Arg98 is the residue to notice on this target. It is a positively charged side chain on a helix, with a second arginine, Arg94, close by on the same helix and the greasy residues Ile91 and Leu95 beside them. A binder here has to answer charge and grease within a small area. The target is a YdbL family protein from Oceanospirillaceae, and the sequence shown may be only one domain of it.

Target sequence: MIKYALKTVMKPFILLTLMFSLANTAWALSLDEAKSQGLVGELSNGYLGLVKNGNAAVKNLVDDINRKRRAAYAAKAKKAGVELKIIEIRIGERLQERANKGEYVQRSNGQWQQK

The binder is a nanobody, a single antibody domain that makes most of its contacts through its CDR loops. Residues are numbered sequentially along each chain as shown, not by an antibody scheme.

Starting binder, the first reference: EVQLVESGGGLVQPGGSLRLSCAASGFTITSYSMAWFRQAPGKEREGVSGIDPDLDIAYYADSVKGRFTISSDNAKNTVYLQMNSLRPEDTAVYYCARQSWRSFGGSFSPADAYWGKGTLVTVSS

Computed backbone of the complex, before any changes:
Amino acid sequence: MIKYALKTVMKPFILLTLMFSLANTAWALSLDEAKSQGLVGELSNGYLGLVKNGNAAVKNLVDDINRKRRAAYAAKAKKAGVELKIIEIRIGERLQERANKGEYVQRSNGQWQQK
Amino acid sequence: EVQLVESGGGLVQPGGSLRLSCAASGFTITSYSMAWFRQAPGKEREGVSGIDPDLDIAYYADSVKGRFTISSDNAKNTVYLQMNSLRPEDTAVYYCARQSWRSFGGSFSPADAYWGKGTLVTVSS
């Protein structure tokens, strides 16, 4: 009786904990999610751009990632002894090549192209 | 089967250095973004450093920039974290993680949940 009741109670409790954890992670906006929703895309210079006017959360995501990208590009350029712009363009080309079908890349004329 | 095996943790005095290793199997690291996370007692797991091994581009949390260096040996399918000038607040379990390739640039999102068991780093006098 007691063993049976304890096992039954523990099973529902574990399921509730897992659902709560999944729900919390599902509410966070990721870069992958923002790209899949067509909110952000890859510029030709290695940075993210807004495809359409986004809310403050999307703008903050873009700004934070671009700040980190710039720091990473600058470090690589310094180590390689090349201008920052060379790294930015090379990485920008690679990131646009990697973009999944349906994601956005900005052409050199400023127009967004969906892959 | 995807596996990540961390090693190199230990006890070290403040100002010391450690090098962590993450041996990956079941996938090729150059097809992913790779990262180190850490979890101190009573705190949430936080991103420490990430690398795109194909582009050879690394990024860092502000708290470790200038002290930690992430790198990869693509031929050995292994990621490293060189930790210098260690401080007591660096004490944590350090986890290697695989992330989607599109997480590049500082999105420490563990949505692709392949984690190692972690390696403990203790910085104490």

Every structure and every verdict below is computed; nothing was measured.

In the starting model, binder Asp52 and Asp54 in CDR2 form salt bridges with target Arg98, and Asp54 also pairs with Arg94. Binder Leu55 packs on Ile91, Arg94 and Arg98. From CDR3, binder Phe104 packs on target Arg69, Tyr73 and Leu95, while binder Arg102 pairs with target Asp32 and Glu103.

### D56G

Problem: Asp56 lies in the binder's CDR2. What happens when its side chain is removed?

Solution: D56G is predicted to be harmless, neither better nor worse, so the reference stays. Asp56 makes only slight contact with target Lys76, and so does Gly56. With so little at stake in the model, losing the side chain probably costs little.

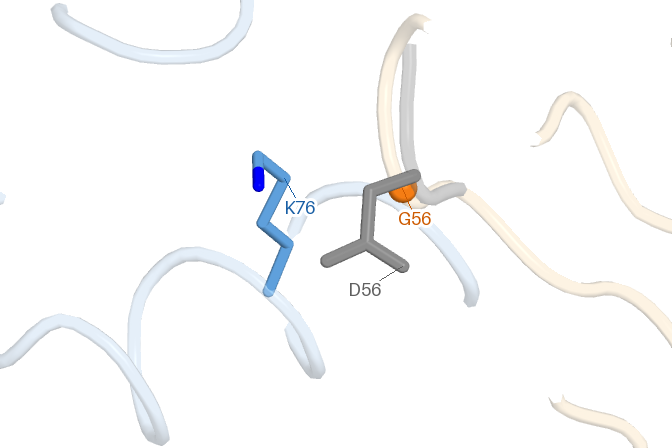
D56G beside target Lys76, with the old side chain in gray, the new residue in orange and the target in blue. Throughout, dashed lines are the polar contacts of just the one model drawn; the discussion ignores those that don't recur across predictions.

### D56Y

Problem: What if the same CDR2 position receives a large aromatic ring instead?

Solution: This substitution is predicted to be harmful, and the reference is kept. Tyr56 touches target Lys76 as lightly as Asp56 did, but the binder's placement shifts and binder Asp62 loses its salt bridge with target Arg67. Since glycine was tolerated here, the ring's bulk is a likelier culprit than the lost charge.

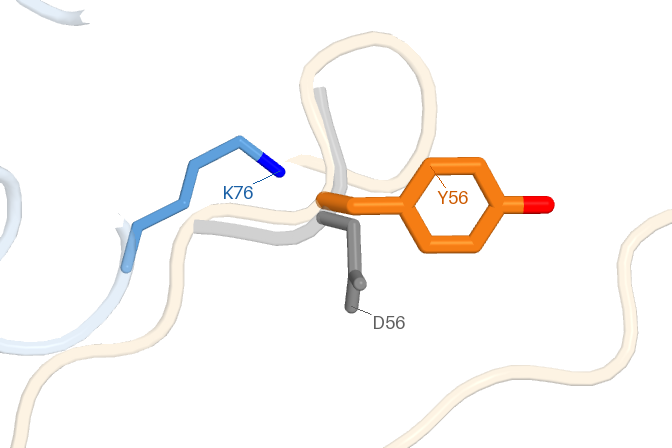
D56Y beside target Lys76.

### F104L

Problem: Phe104 sits in CDR3. Can a smaller greasy side chain replace it?

Solution: F104L is predicted to be helpful and becomes the new reference. Phe104 packed on target Arg69, Tyr73 and Leu95. Leu104 keeps the packing on Leu95, and its backbone hydrogen-bonds to Arg69. The contact list is no longer than before, so the gain may come from a smaller greasy group fitting better.

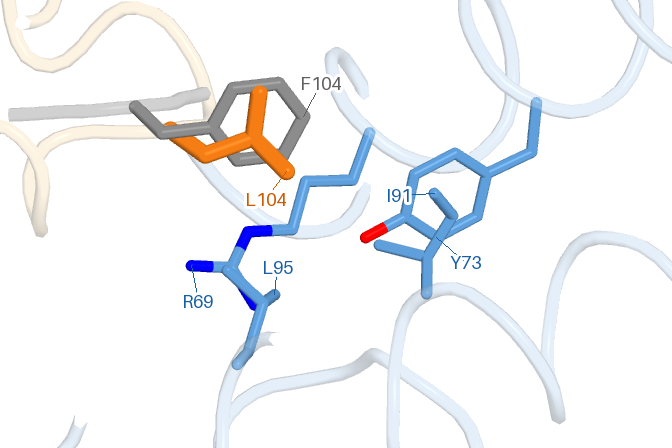
F104L with target Arg69, Tyr73, Ile91 and Leu95.

### I57E

Problem: Ile57 is a greasy CDR2 residue. What does a negative charge do in its place?

Solution: Strongly harmful, the model predicts, so the mutant is dropped. Ile57 packs on target Tyr73, Lys76 and Ile91; with Glu57 the binder has no reliable placement. Lys76 could in principle attract the new charge, but a charged group probably sits poorly against Tyr73 and Ile91.

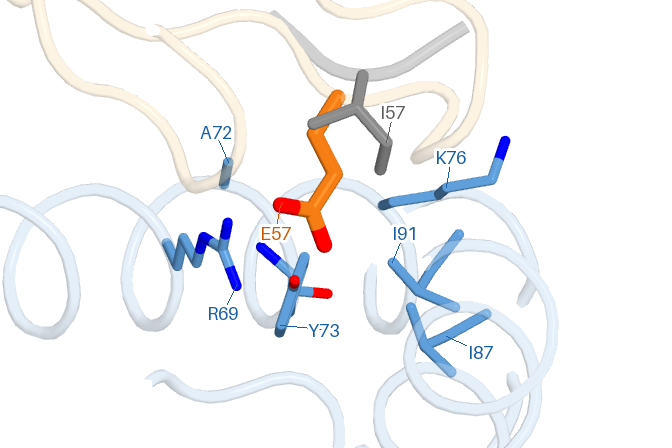
I57E laid onto the earlier design's pose, with target Arg69, Ala72, Tyr73, Lys76, Ile87 and Ile91.

### Y59S

Problem: Tyr59, also in CDR2, is cut down to a small polar side chain. Does the binder still hold?

Solution: Y59S is predicted to be very harmful, and the reference stands. Tyr59 packs on target Ala72, and with Ser59 the predicted complex loses its definition. Serine is probably too small to replace the surface that the ring offers.

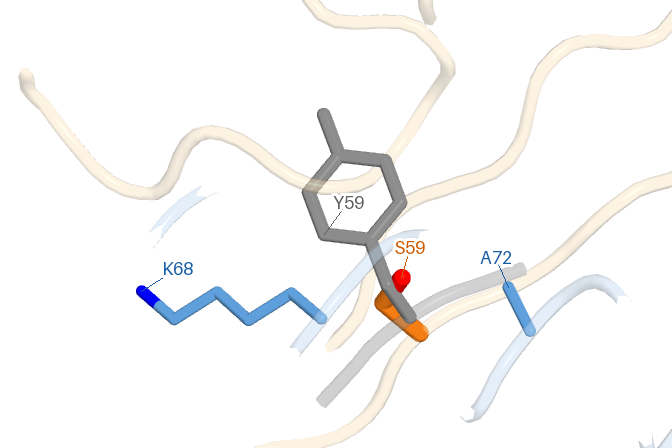
Y59S with target Lys68 and Ala72.

### D112I

Problem: Asp112 is near the end of CDR3. What follows from swapping its charge for a greasy side chain?

Solution: The prediction is a harmless change with no real gain, so the reference stays. Asp112 sits near target Asp32, a like charge, whereas Ile112 has no lasting contact with the target. Binder Arg102 also stops packing on target Asn100. Relief from the repulsion may be offset by that loss.

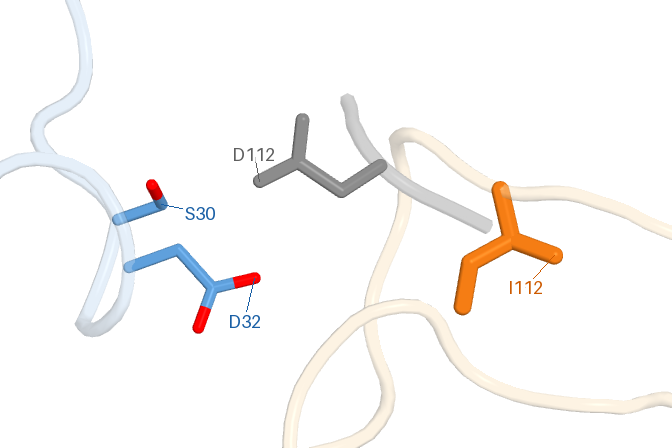
D112I with target Ser30 and Asp32.

### R102F

Problem: Arg102 is a charged CDR3 residue. Can an aromatic ring stand in for it?

Solution: R102F is predicted to be severely harmful and is not carried forward. Arg102 forms salt bridges with target Asp32 and Glu103 and packs on Asn100 and Glu103. With Phe102 the model cannot place the binder with confidence. A large greasy ring probably suits such charged and polar surroundings badly.

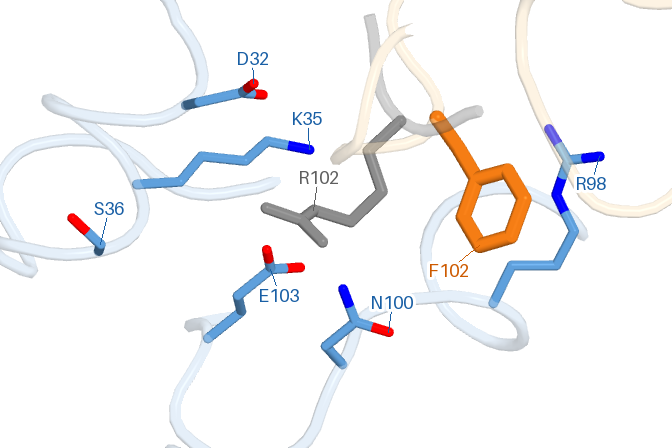
R102F with target Asp32, Lys35, Ser36, Arg98, Asn100 and Glu103.

### L104E

Problem: Position 104 now holds leucine. What does glutamate do there?

Solution: A very harmful substitution, by prediction, and the reference keeps Leu104. That leucine packs on target Leu95, with a backbone hydrogen bond to Arg69; the Glu104 mutant has no dependable pose. Arg69 might seem a partner for the new charge, but losing the greasy contact with Leu95 probably matters more.

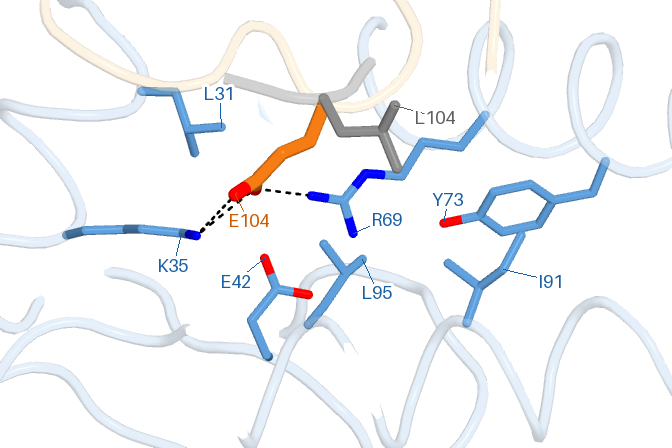
L104E with target Leu31, Lys35, Glu42, Arg69, Tyr73, Ile91 and Leu95.

### S107P

Problem: Ser107 belongs to CDR3. What does the rigid residue proline change?

Solution: S107P is predicted to be harmless, level with the reference, which is retained. Ser107 packs on target Ile65, and Pro107 packs on both Ile65 and Leu61. Binder Arg102 also gains a backbone hydrogen bond to target Lys35. These additions bring no predicted advantage, and the contacts do not show why.

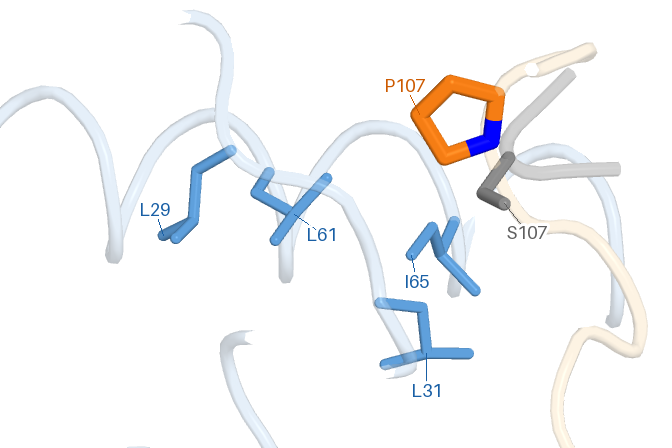
S107P with target Leu29, Leu31, Leu61 and Ile65.

### L55Y, A58W and F108Y

Problem: Two CDR2 residues and one in CDR3 change together, each to an aromatic. How does the triple mutant fare?

Solution: The set is predicted to be strongly harmful, and the reference is unchanged. Leu55 packs on target Ile91, Arg94 and Arg98, Ala58 only grazes Ala72, and Phe108 has no steady contact. The mutant yields no trustworthy pose. Leu55 had the most contact to lose, but nothing here separates the three.

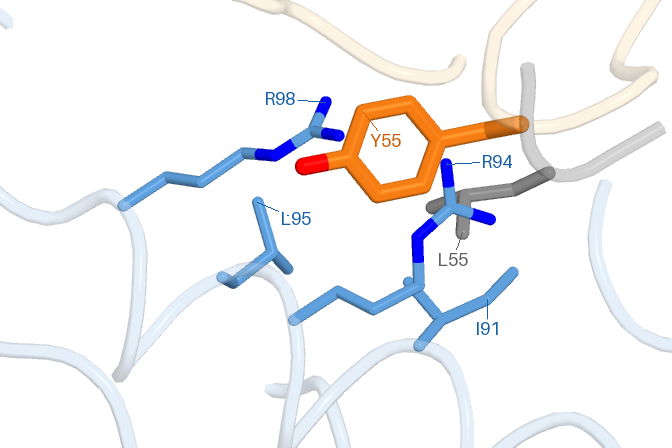
L55Y with target Ile91, Arg94, Leu95 and Arg98.

### I57R, S100P and S107K

Problem: Position 57 in CDR2 takes a positive charge, while CDR3 receives S100P and S107K. What is the combined effect?

Solution: Together they are predicted to be very harmful, so none is kept. Ile57 packs on target Tyr73, Lys76 and Ile91, Ser100 hydrogen-bonds to Asp32, and Ser107 packs on Ile65. No confident arrangement survives. Arg57 would bring a charge to a greasy spot and near Lys76, a plausible contributor, though the blame cannot be divided.

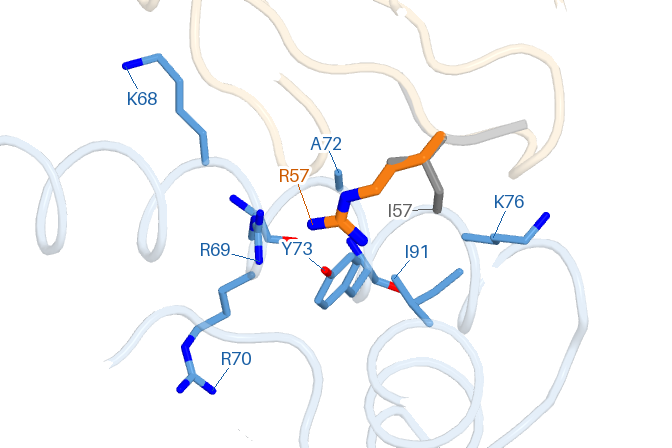
I57R laid onto the earlier design's pose, with target Lys68, Arg69, Arg70, Ala72, Tyr73, Lys76 and Ile91.

### L55Y, R102E and S109T

Problem: L55Y in CDR2 is joined by R102E and S109T in CDR3. Is this mix tolerated?

Solution: No: it is predicted to be severely harmful, and the reference remains. Leu55 packs on target Ile91, Arg94 and Arg98, Arg102 pairs with Asp32 and Glu103, and Ser109 barely reaches Ser30. The mutant's placement is unreliable. Glu102 would put a negative charge near two acids, which probably hurts, but its share is unknown.

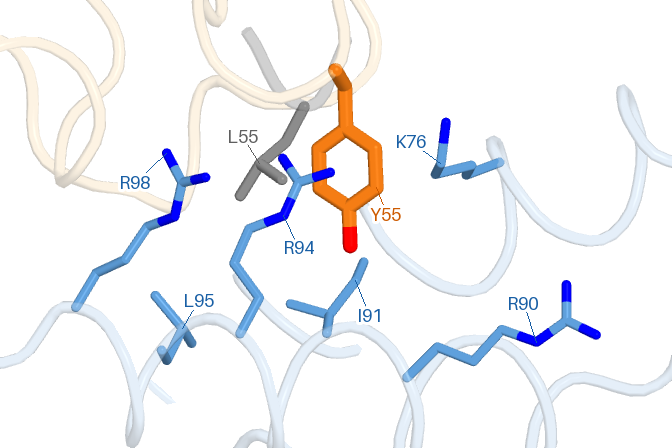
L55Y with target Lys76, Arg90, Ile91, Arg94, Leu95 and Arg98.

### L55Y, D56E and S107G

Problem: Here L55Y comes with D56E, which keeps the charge, and S107G, which removes a side chain. What results?

Solution: Again the prediction is strongly harmful, and nothing is carried forward. Leu55's packing on target Ile91, Arg94 and Arg98, Asp56's light touch on Lys76 and Ser107's packing on Ile65 all give way to an uncertain pose. Tyrosine may fit the Leu55 site poorly, but this mutant does not isolate it.

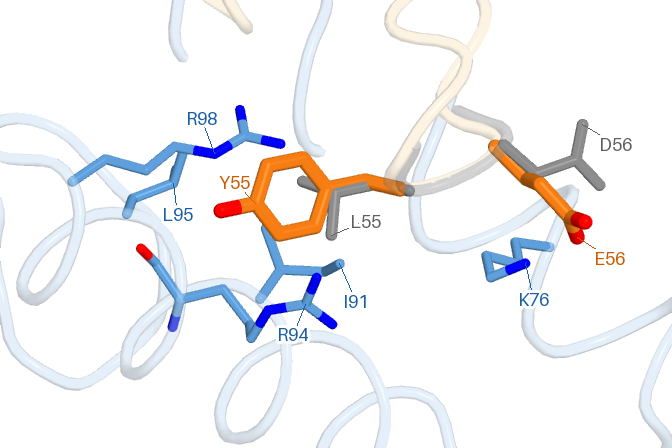
L55Y and D56E laid onto the earlier design's pose, with target Lys76, Ile91, Arg94, Leu95 and Arg98.

### D52S, D54E and G105N

Problem: Two CDR2 acids change, one to serine and one to glutamate, along with G105N in CDR3. What is the net effect?

Solution: The trio is predicted to be harmful, though the pose survives; the reference holds. Asp52's salt bridge with target Arg98 disappears with Ser52, while Glu54 keeps both of Asp54's, to Arg94 and Arg98. Asn105 packs on Arg69, where Gly105 made only light contacts. Binder Leu55 no longer packs on Arg98, and Leu104 loses its backbone bond to Arg69. The missing charge at 52 may contribute, but the edits came together.

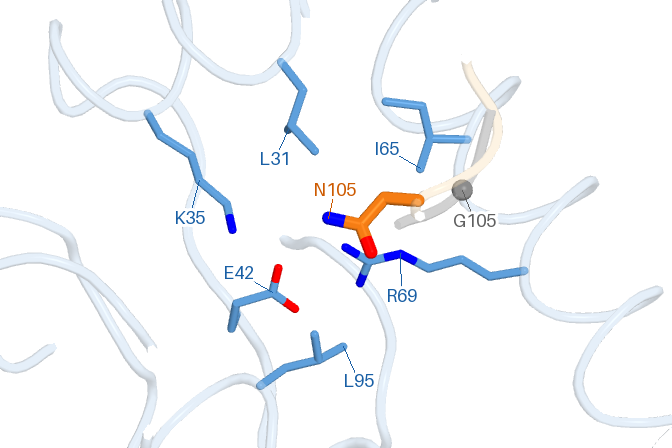
G105N with target Leu31, Lys35, Glu42, Ile65, Arg69 and Leu95.

### W101R

Problem: Trp101 sits in CDR3. What happens when arginine replaces it?

Solution: W101R is predicted to be helpful and becomes the reference. Trp101 packed on target Arg98 and bonded to it through its backbone. Arg101 still packs there, despite like charges at Arg94 and Arg98. Binder Leu55 adds packing on Leu95, while Arg102 loses its salt bridge with Asp32 and its packing on Asn100. The contacts do not clearly explain the gain.

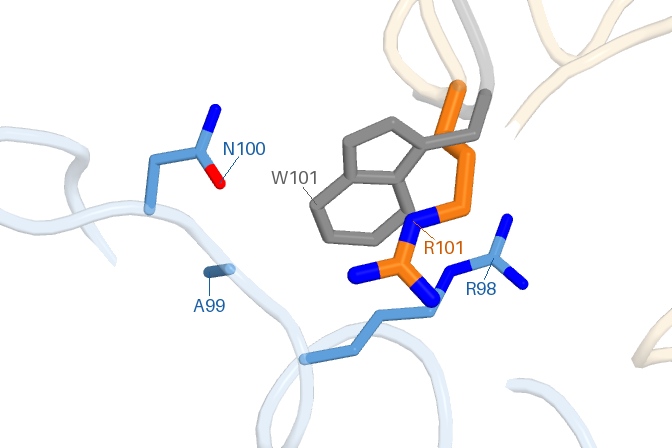
W101R with target Arg98, Ala99 and Asn100.

### D52H

Problem: Asp52 in CDR2 is changed on its own, to histidine. Does the binder tolerate it?

Solution: D52H is predicted to be very harmful, so Asp52 stays in the reference. Its salt bridge with target Arg98 shrinks to a faint touch from His52. Binder Asp54 loses its pairing with Arg94, and Leu55 its packing on Leu95. Histidine lacks aspartate's negative charge, which is probably what Arg98 misses.

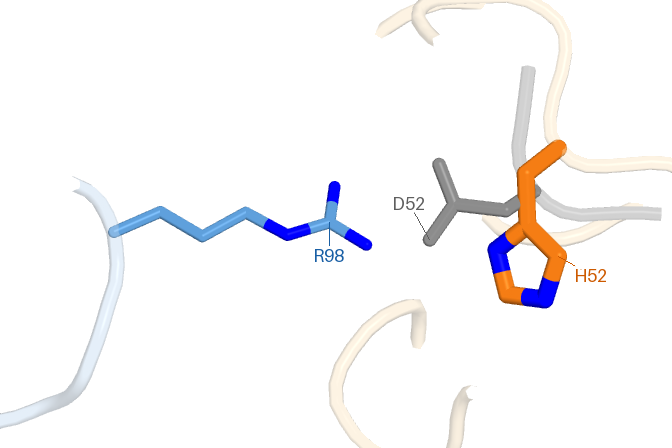
D52H with target Arg98.

### G105E

Problem: Gly105 in CDR3 has no side chain. What does a glutamate add?

Solution: On its own, G105E is predicted to be harmless, with no clear change, and the reference is kept. Gly105 lightly touches target Ile65, Lys68 and Arg69; Glu105 packs on Leu31 and Ile65. Binder Arg102 loses a hydrogen bond to Ser36, which may offset the new packing.

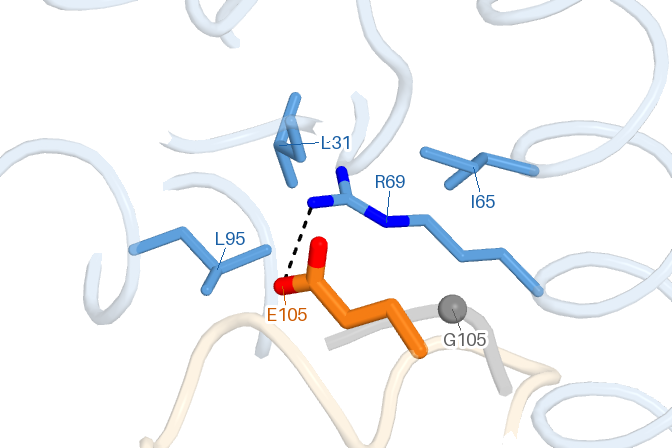
G105E with target Leu31, Ile65, Arg69 and Leu95.

### R102S, S103D and G105E

Problem: G105E returns with two CDR3 neighbors, R102S and S103D. What do the three do together?

Solution: The combination is predicted to be helpful and becomes the reference. Arg102's salt bridge with target Glu103 is gone, and Ser102 only brushes Leu31. Asp103 now pairs with Lys35 and Arg98, packs on Leu95 and bonds to Arg69 through its backbone, despite sitting near the like-charged Glu103. The side chain of Glu105 hydrogen-bonds to the backbone of Leu31. Leu104 trades its contacts with Arg69 and Leu95 for Tyr73. A negative charge at 103 plausibly suits the basic residues. G105E alone was neutral, so the gain needs at least one of the others, but which is unresolved.

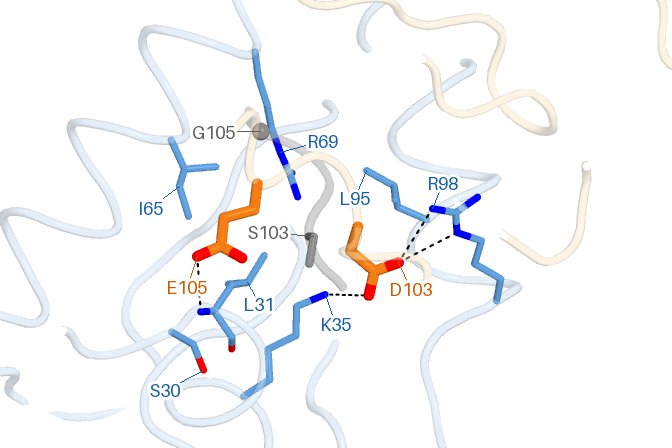
S103D and G105E with target Ser30, Leu31, Lys35, Ile65, Arg69, Leu95 and Arg98.

### A111E

Problem: Ala111 lies late in CDR3. What does a charged side chain do there?

Solution: A111E is predicted to be strongly harmful, and the reference stands. Neither Ala111 nor Glu111 has a steady contact with the target. The visible damage is at binder Asp103, which loses its salt bridge with Arg98, its packing on Leu95 and its backbone bond to Arg69. The contacts do not show how position 111 causes this.

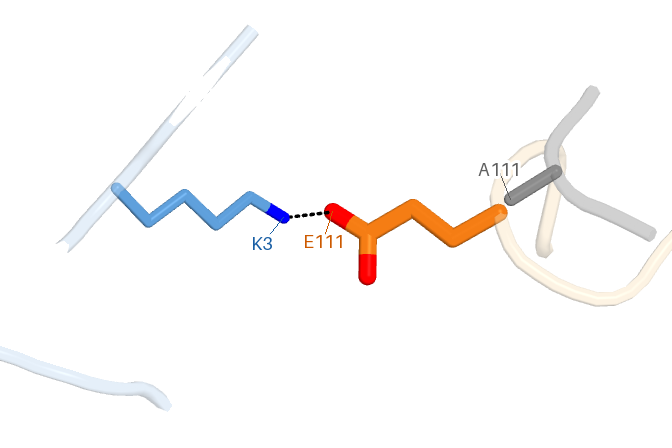
A111E with target Lys3.

### The design that remains

The best design is the R102S, S103D and G105E mutant, which also carries F104L and W101R. It is predicted to be a large improvement on the starting binder, with a confidently modelled interface.

Final binder sequence: EVQLVESGGGLVQPGGSLRLSCAASGFTITSYSMAWFRQAPGKEREGVSGIDPDLDIAYYADSVKGRFTISSDNAKNTVYLQMNSLRPEDTAVYYCARQSRSDLEGSFSPADAYWGKGTLVTVSS

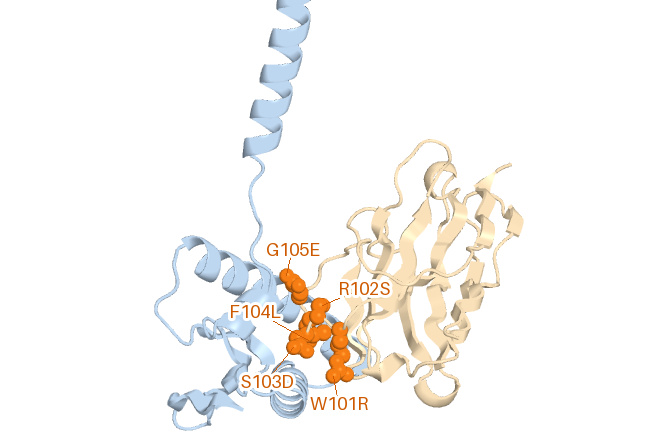
The whole final complex, with the target in pale blue, the binder in pale orange and the side chains that differ from the start as orange spheres.

### What this target wants from a binder

The predictions favor negative charge facing the target's basic residues. Binder Asp52 and Asp54 answer Arg98 and Arg94, and Asp52 is the better tested, since histidine alone was very harmful there. Glutamate at 54 kept the same salt bridges, but only within a harmful set. Asp103 appears to extend this pattern to Lys35, though its benefit was never separated from R102S and G105E.

They also favor greasy side chains beside Tyr73, Ile91 and Leu95. Position 57 wants isoleucine rather than a charge: glutamate failed alone, and arginine failed in company. Position 104 prefers leucine to phenylalanine and rejects glutamate. Leucine at 55 looks worth keeping, although tyrosine there was only tried alongside other edits. Tyr59 should keep its ring rather than shrink to serine.

Other positions call for caution. At 56, glycine is tolerated and tyrosine is not; in the final model Asp56 forms a salt bridge with Lys76. Arginine at 101 is favored despite the like charge of Arg98. At 102, phenylalanine is a poor choice, yet serine is acceptable in the final combination, so arginine is not essential there. Glutamate at 105 is harmless alone and part of the best set. Finally, avoid a charge at 111: a residue can matter without touching the target.